A lysine on a glycine- and proline-rich loop stood at the centre of the site, met by acidic side chains from the antibody's heavy chain and nonpolar ones from its light chain. The target was a cupin domain-containing protein from an unclassified Pseudoxanthomonas. All structures and binding outcomes here were computed predictions, not measurements.

Target sequence: MHRNVFLAAGALAIAVSVSSSAQDLVKTAGSGAKVILENDQVRVIELTVAPGKSTGTHTHGDHIIYFLTPGEALLTGPGKKPERRNIPQGHIEWASPVTHDTVNAGSAETRTLIIELKKPES

Starting antibody Fv: VH: EVKLEESGGGLVQPGGSMKLSCVASGITLSDAESSWVRQSPEKGLEWVAEIDKKSNNSATHYAASVKGRFTISRDDSKSSVYLQMNNLRPEDTGIYYCTTVEDSSEEGLYWGQGTSLTVSS VL: DIVLTQSPASLAVSLGQRATISCRASESVDLLGVSYLNWFQQRPGQPPKLLIYAASNLQSGVPARFSGSGSGTDFSLNIHPMEEDDTAMYFCQQIVTDHTTFGGGTKLEIK

Here is the predicted structure of the unmutated complex.
């Protein structure tokens, strides 16, 4: 989905702007999320999370996650018990749309690239 | 749509055995944590047993009150979770719910409608 | 096991007013800043339905008049405005440990 300022129009809610921006990763992670590339097709975010910190609850569409550092994450979600996940440096994965919060449960800062895929506006 | 349907409840005498089944549709049980939760007027809601997703070796855990008497299991080919209950006691009486937790989608947590078990002379 | 104590056990609230239900845990249900505390609604003859997870996150499809707050050992569920369909039992649950536990429940009715 294309998230352009021009979405404002019409009621179209730029759905993204109203609902998504309140749960948008750049907003929830604050200074830990840096947009390093954005065009009509993708947004690439470099995400840095200090030990014991989280991204805040946020929503993604289809995206790719590339791990620049190794890490240990604490995953959360509806009904979900604490689940720790160990991830090696260089790991890459495709992820479907999700709303979640992720906590750095490790002892070192983590860095990842989040590559969000956009849909063209019709 | 995910649906969980429990069956196998009924009336049983103390010391008896019963096997509950939970058939799931719209979900891959090997990728989910499955649990049994029971409810009675005396004890309210009480977790009974769980079986973890396959990636966590399908590990099982039991409440102290049922450990050694109850066995949870999963058959992925039948999309079913079971609770084998042996040496039943009157305090095991209640409604037994099947629940699942998966990482996908907004809902993530599902409950069945429950099946009733009565342990009485 | 972590004991969850709900109060009050029963509550009658006028239509349109605020209902507040408390849940207190015998020890912290937090891990790394996340409170593993859920709220469920149960109408007569139905299974429990998740309302709130992780203390304050509204479950998909649940009306915004439901909200949760708290951390550590002290939690609250708020319903405002109270509507007729909200007559039900309400339960808190902790899932921070493998041995999950539930509160004793609060019966909520229209006054």
């Amino acid at each position: 989905m294309h998230r352009n300022v021009f979405l404002a129009a019409g009621a179209l809610a730029i759905a993204v702007s109203v609902s998504s921006s309140a749960q948008d990763l750049v907003k929830t992670a604050g200074s830990g999320a840096k947009v390093i590339l954005e065009n009509d097709q993708v947004r690439v975010i470099e995400l840095t999370v200090a030990p014991g910190k989280s991204t805040g609850t946020h929503t993604h569409g289809d995206h790719i996650i590339y791990f620049l550092t190794p890490g240990e994450a604490l995953l959360t979600g509806p009904g979900k018990k604490p689940e720790r996940r160990n991830i090696p440096q260089g790991h890459i994965e495709w992820a479907s749309p999700v709303t979640h919060d992720t906590v750095n449960a490790g002892s070192a800062e983590t860095r990842t690239l989040i590559i969000e895929l956009k849909k063209p506006e019709s | 749509e995910v649906k969980l349907e429990e069956s196998g409840g009924g009336l049983v005498q103390p010391g008896g055995s019963m096997k509950l089944s939970c058939v799931a549709s719209g979900i891959t049980l090997s990728d989910a944590e499955s649990s049994w939760v029971r409810q009675s007027p005396e004890k309210g809601l009480e977790w009974v047993a769980e079986i973890d997703k396959k990636s966590n070796n399908s590990a099982t855990h039991y409440a102290a009150s049922v450990k050694g008497r109850f066995t949870i299991s999963r058959d992925d080919s039948k999309s079913s979770v079971y609770l084998q209950m042996n040496n039943l006691r009157p305090e095991d009486t209640g409604i037994y719910y099947c629940t699942t937790v998966e990482d996908s989608s907004e809902e993530g947590l599902y409950w069945g409608q429950g099946t009733s078990l009565t342990v009485s002379s | 096991d972590i004991v969850l104590t709900q109060s009050p056990a029963s509550l009658a609230v006028s239509l349109g007013q605020r209902a507040t239900i408390s849940c207190r845990a015998s020890e912290s249900v937090d891990l790394l800043g996340v409170s593993y505390l859920n709220w469920f609604q149960q109408r007569p003859g139905q299974p429990p339905k998740l309302l709130i997870y992780a203390a304050s996150n509204l479950q998909s499809g649940v009306p915004a008049r439901f909200s949760g707050s708290g951390s550590g050992t002290d939690f609250s569920l708020n319903i405002h405005p109270m509507e007729e369909d909200d007559t039900a039992m309400y339960f808190c649950q902790q899932i921070v440990t493998d041995h999950t536990t539930f509160g004793g429940g609060t019966k909520l009715e229209i006054k």

Numbering ran sequentially along each chain. Antibody residues are marked heavy or light, and all others belong to the target. Each trial was compared with the parent sequence, the best design up to that point.

Trial 1 changed light tyrosine 53 to leucine, at a framework position that rested on target Gly77 and Pro78. The predicted outcome was a large loss of binding. The variant could not be placed reliably on the target, so any explanation was tentative, but a flat aromatic ring may have suited the proline better.

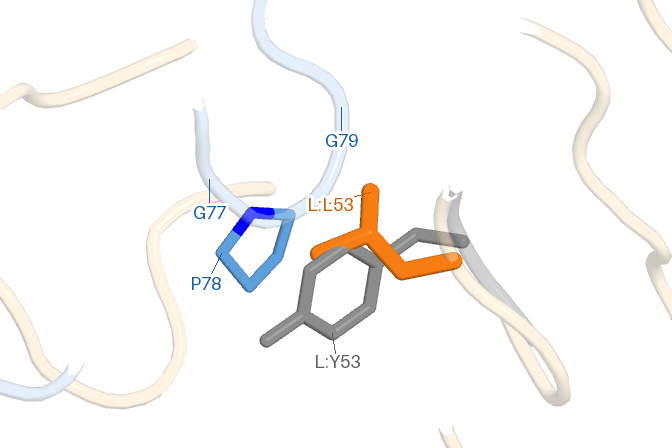
Light tyrosine 53 to leucine, overlaid on the parent pose near Gly77, Pro78 and Gly79, with the old side chain gray, the new one orange and target residues blue. In every panel, a dashed line is a polar contact in that particular model; the description keeps to bonds found in a majority of the models.

Trial 2 changed heavy glutamate 33 to tryptophan and heavy asparagine 56 to serine. The glutamate, in CDR-H1, formed a salt bridge with target Lys81, while the asparagine, in CDR-H2, grazed Glu83. All told, the variant was predicted to bind no differently. Neither new residue held a steady contact, but the backbone of light Asp98 gained a hydrogen bond to Lys81, perhaps offsetting the loss.

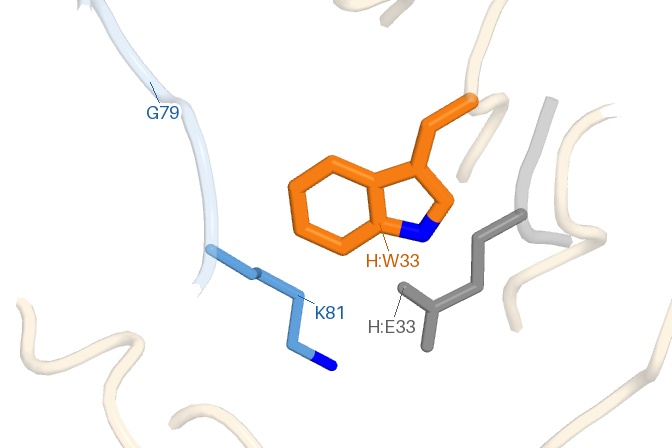
Heavy glutamate 33 to tryptophan, with target Gly79 and Lys81.

Trial 3 changed heavy glutamate 33 to tyrosine, removing the same salt bridge. The variant was modelled as about as good a binder as the parent sequence. Tyrosine lay against Lys81 and hydrogen-bonded to it, as did the light Asp98 backbone. The lysine apparently had enough partners to spare this charge.

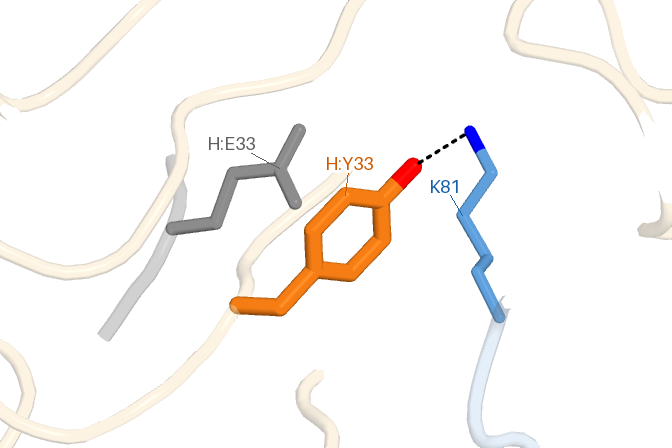
Heavy glutamate 33 to tyrosine, with target Lys81.

Trial 4 changed heavy asparagine 56 to arginine and light leucine 31 to aspartate. The asparagine skimmed target Glu83, and the leucine, in CDR-L1, touched Leu74 and Pro82. The computed outcome was a gain in binding, and both substitutions were carried forward. Light Asp31 kept the Leu74 contact and formed a salt bridge with Arg84, while heavy Arg56 only brushed Glu83. The charge pairing was a plausible cause, though neither substitution was tested alone.

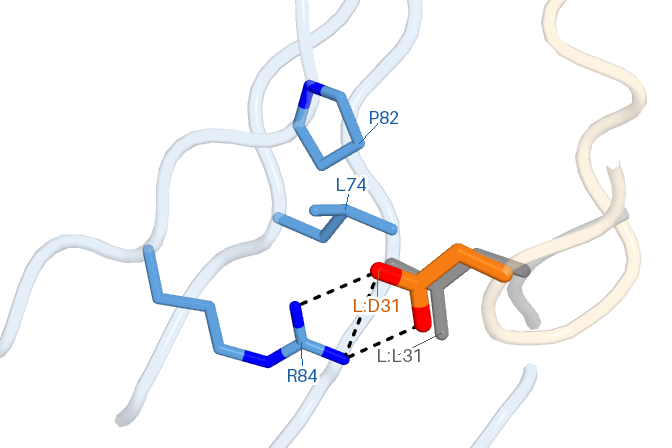
Light leucine 31 to aspartate, with target Leu74, Pro82 and Arg84.

Trial 5 changed heavy serine 105 to proline, at a CDR-H3 position with no lasting target contact. Overall, the variant was predicted to bind more strongly, and it became the parent sequence. In a shifted pose, the proline nestled against target Pro97 and Val98 and made a backbone hydrogen bond to Thr99. Heavy Ser104 also bonded to Thr99, backbone to backbone, and heavy Asp103 reached Val98 while leaving the like-charged Glu83. Proline restricts the backbone, and probably held the loop in a shape that fitted this strand.

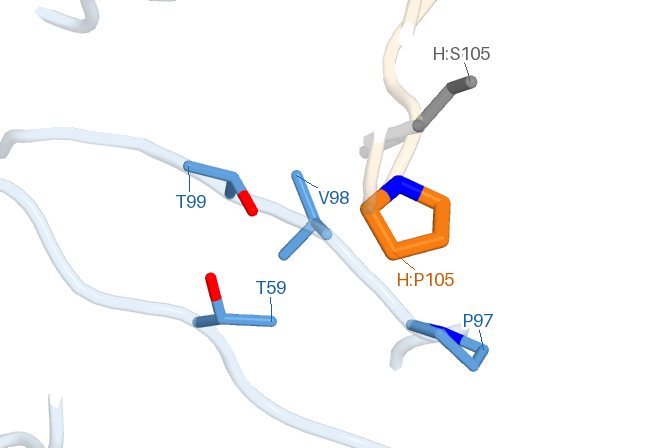
Heavy serine 105 to proline, with the old binder overlaid on the new pose near target Pro97, Val98 and Thr99.

Trial 6 changed light leucine 32 to aspartate, where the CDR-L1 leucine sat against target Leu74, Val103 and Ala105. The variant was a far worse predicted binder than the parent sequence. The pose moved, the aspartate met Ala11 and Arg84, and heavy Asp103 lost its salt bridge with Lys80. A new charge pair with Arg84 seemingly could not repay giving up a hydrophobic patch.

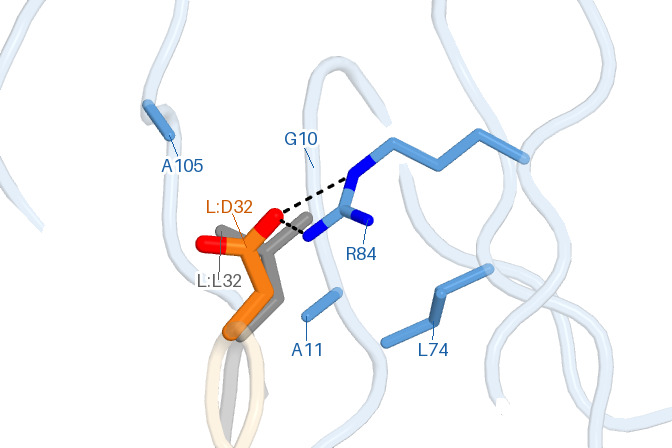
Light leucine 32 to aspartate, with the old binder overlaid on the new pose near target Ala11, Leu74, Arg84 and Ala105.

Trial 7 changed light glutamine 59 to asparagine, shortening a CDR-L2 side chain that touched target Pro78. The predicted outcome was no real change in binding. Asparagine scarcely reached the proline, suggesting that this contact mattered little.

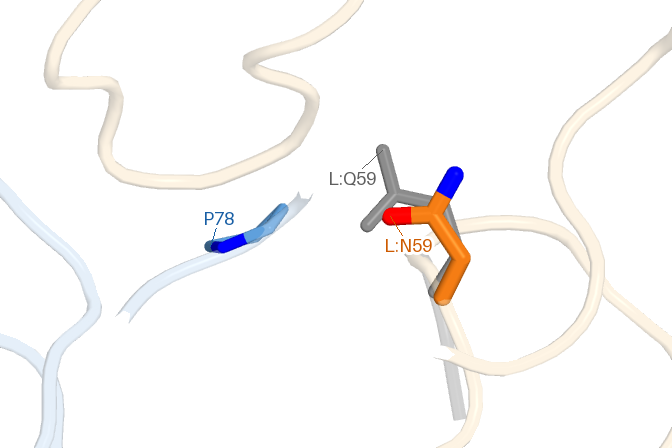
Light glutamine 59 to asparagine, with target Pro78.

Trial 8 changed heavy serine 104 to valine, at the residue whose backbone paired with target Thr99. On balance, the variant was expected to bind much more weakly. Valine made no steady contact, heavy Pro105 lost its bond to Thr99, and heavy Asp103 left Val98 for the vicinity of Glu83. A side chain branched next to the backbone may have disfavored the required loop shape.

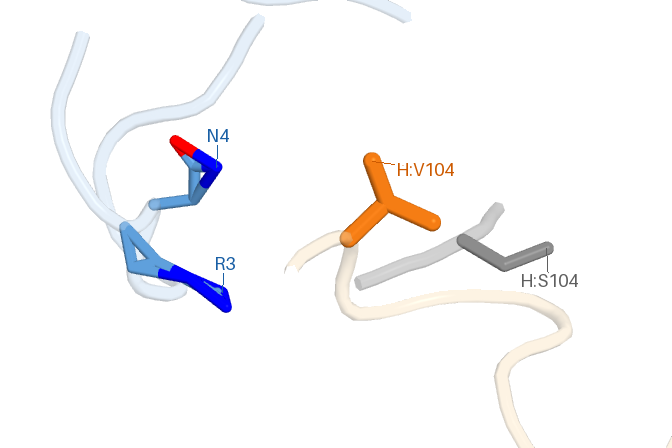
Heavy serine 104 to valine, with the old binder overlaid on the new pose near target Arg3 and Asn4.

Trial 9 changed light tyrosine 36 to histidine, in CDR-L1, where the ring touched target Thr76, Lys81 and Pro82. In the prediction, the variant matched the parent sequence as a binder. Histidine retained Thr76 and Pro82. As the pose shifted, light Leu50 reached Pro78, while light Val34 and light Ile95 lost contacts, so gains and losses may have cancelled.

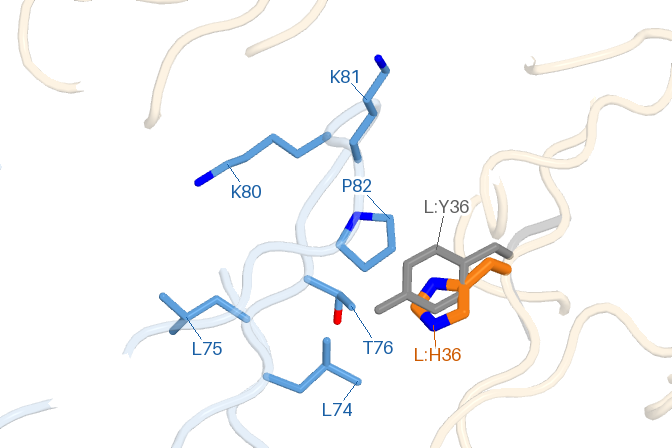
Light tyrosine 36 to histidine, with target Thr76, Lys81 and Pro82.

Trial 10 changed heavy serine 104 to threonine, again at the backbone partner of target Thr99. The modelled outcome was a large loss of binding. The pose shifted, threonine merely grazed Lys80, and heavy Pro105 came away from Pro97 and Val98. Threonine keeps a hydroxyl but branches like valine, which pointed to shape as the likely problem.

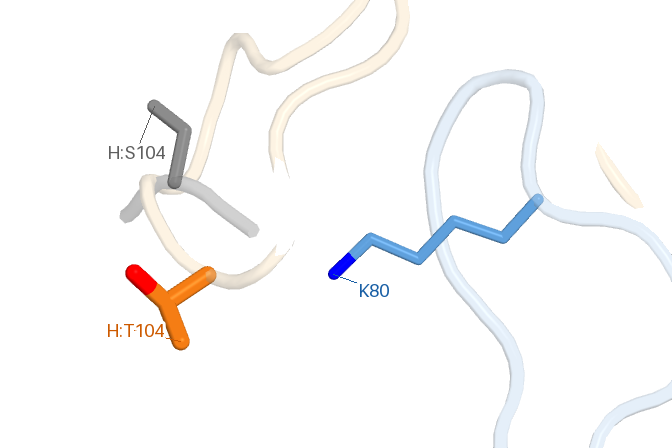
Heavy serine 104 to threonine, with the old binder overlaid on the new pose near target Lys80.

Trial 11 changed light tyrosine 53 to glycine, removing the ring beside target Gly77 and Pro78. Altogether, the variant was predicted to bind far more weakly. Glycine hardly contacted Pro78 and Gly79, and the pose rearranged, with heavy Val101 leaving Gly79. Together with the leucine result, this suggested that the ring helped seat the target loop.

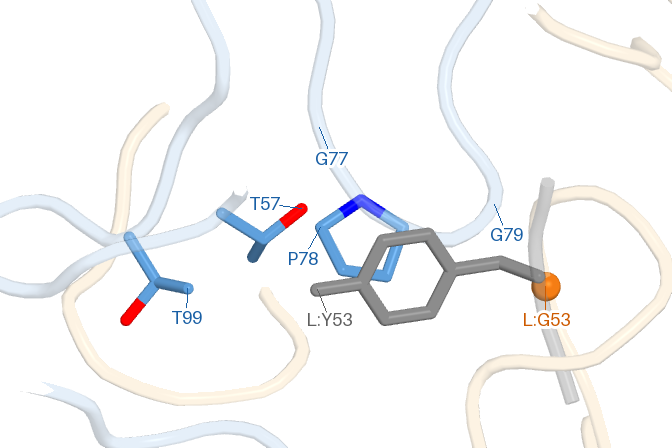
Light tyrosine 53 to glycine, with target Gly77, Pro78 and Gly79.

Trial 12 changed heavy proline 105 to leucine, where the proline engaged target Pro97, Val98 and Thr99. The variant was computed to be a much poorer binder than the parent sequence. Leucine found no stable contact in the altered pose, and heavy Ser104 lost its backbone bond. Hydrophobicity alone apparently could not replace proline's constraint.

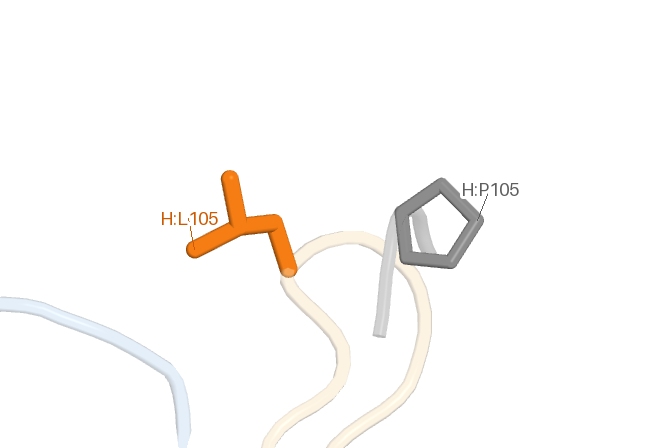
Heavy proline 105 to leucine, with the old binder overlaid on the new pose and no target residue near enough to draw.

Trial 13 changed light threonine 97 to aspartate, at a CDR-L3 position in marginal contact with target Lys81. The expected outcome was essentially unchanged binding. Aspartate stayed just as peripheral, probably too far away to form a salt bridge.

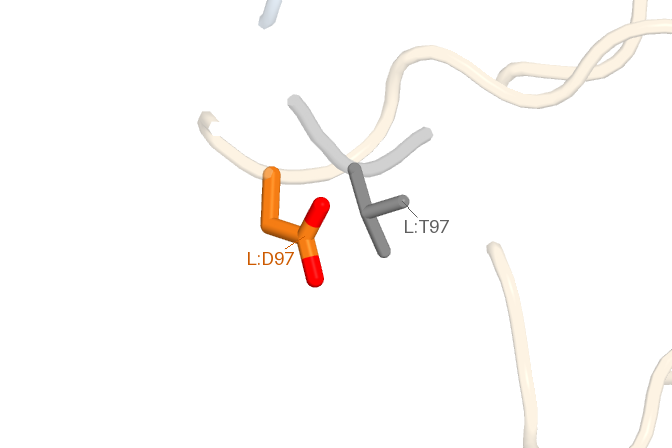
Light threonine 97 to aspartate, with no target residue near enough to draw.

Trial 14 changed heavy proline 105 to glutamine, again replacing the ring beside target Pro97, Val98 and Thr99. All told, the variant was modelled to bind more weakly. Glutamine touched Val98 and His100 in a shifted pose, but the backbone bonds to Thr99 disappeared. Those remaining contacts may explain why it cost less than leucine.

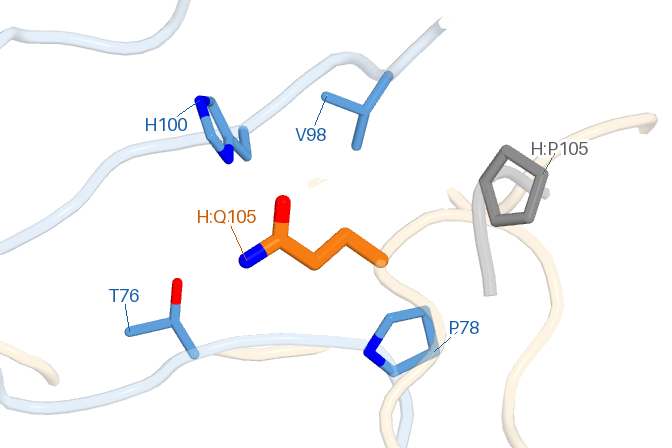
Heavy proline 105 to glutamine, with the old binder overlaid on the new pose near target Val98 and His100.

Trial 15 changed heavy aspartate 103 to phenylalanine, where the CDR-H3 aspartate paired with target Lys80 and touched Val98. The variant was predicted to be a far worse binder than the parent sequence. Phenylalanine leaned on Lys80, and heavy Glu107 took over the salt bridge, but the pose moved and heavy Ser104 lost Thr99. The small acid probably helped position the loop as well as supplying charge.

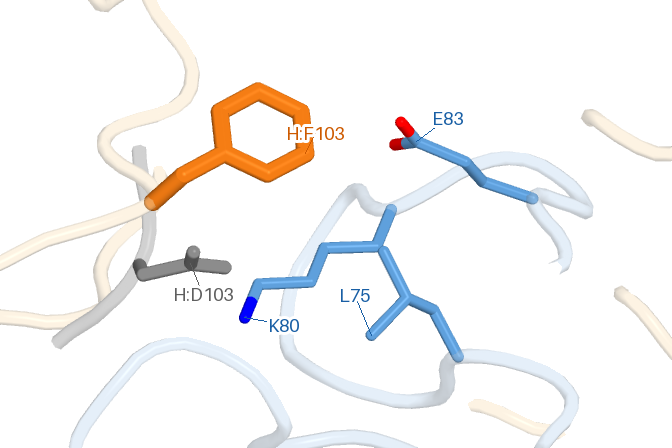
Heavy aspartate 103 to phenylalanine, with the old binder overlaid on the new pose near target Lys80 and Glu83.

Trial 16 changed light tyrosine 36 to valine, removing the ring that touched target Thr76, Lys81 and Pro82. The predicted outcome was a gain in binding, and the substitution was kept. Valine touched only Pro82, but light Leu50 reached Pro78, and light Tyr53 and light Asn57 reached Thr57. Dropping the ring, which histidine had only made smaller, may have let these neighbours settle closer.

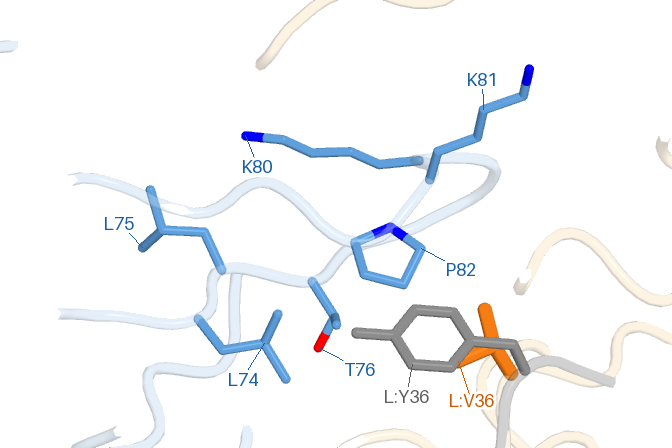
Light tyrosine 36 to valine, with target Thr76, Lys81 and Pro82.

The best design combined heavy Arg56 and Pro105 with light Asp31 and Val36. It was predicted to bind far better than the starting antibody, with a confidently modelled interface.

Final sequence: VH: EVKLEESGGGLVQPGGSMKLSCVASGITLSDAESSWVRQSPEKGLEWVAEIDKKSRNSATHYAASVKGRFTISRDDSKSSVYLQMNNLRPEDTGIYYCTTVEDSPEEGLYWGQGTSLTVSS VL: DIVLTQSPASLAVSLGQRATISCRASESVDDLGVSVLNWFQQRPGQPPKLLIYAASNLQSGVPARFSGSGSGTDFSLNIHPMEEDDTAMYFCQQIVTDHTTFGGGTKLEIK

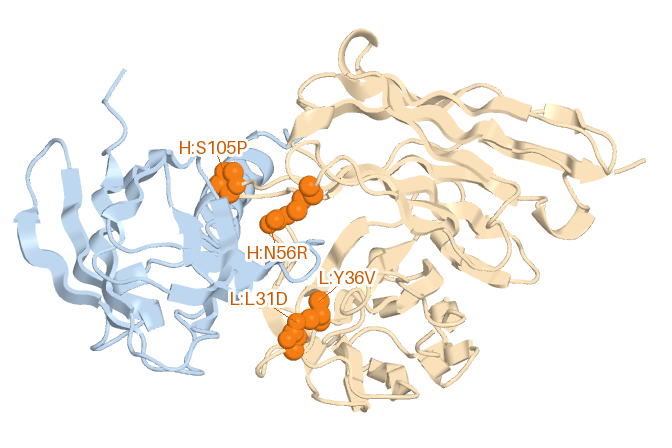
The final complex, with the target pale blue, the antibody pale orange and the side chains that differ from the start as orange spheres.

The predictions favored a binder that surrounded the target's Gly77 to Pro82 loop and also engaged the backbone at Thr99. In the heavy chain, that meant a small acid at 103 facing Lys80, an unbranched serine at 104 and a proline at 105 against Pro97 and Val98. In the light chain, it meant an aromatic ring at 53 over Gly77 and Pro78, a hydrophobic residue at 32 against Leu74, Val103 and Ala105, and a compact nonpolar one at 36 beside Pro82.

Complementary charges completed the final model. Light Asp31 met Arg84, heavy Lys53 and Arg56 met Glu83, and heavy Glu33, heavy Glu50 and light Asp98 met Lys81, although heavy Glu33 had appeared replaceable. The predictions argued against charge at light 32, losing the ring at light 53, bulk in place of the acid at heavy 103, branching at heavy 104 and giving up the proline at heavy 105.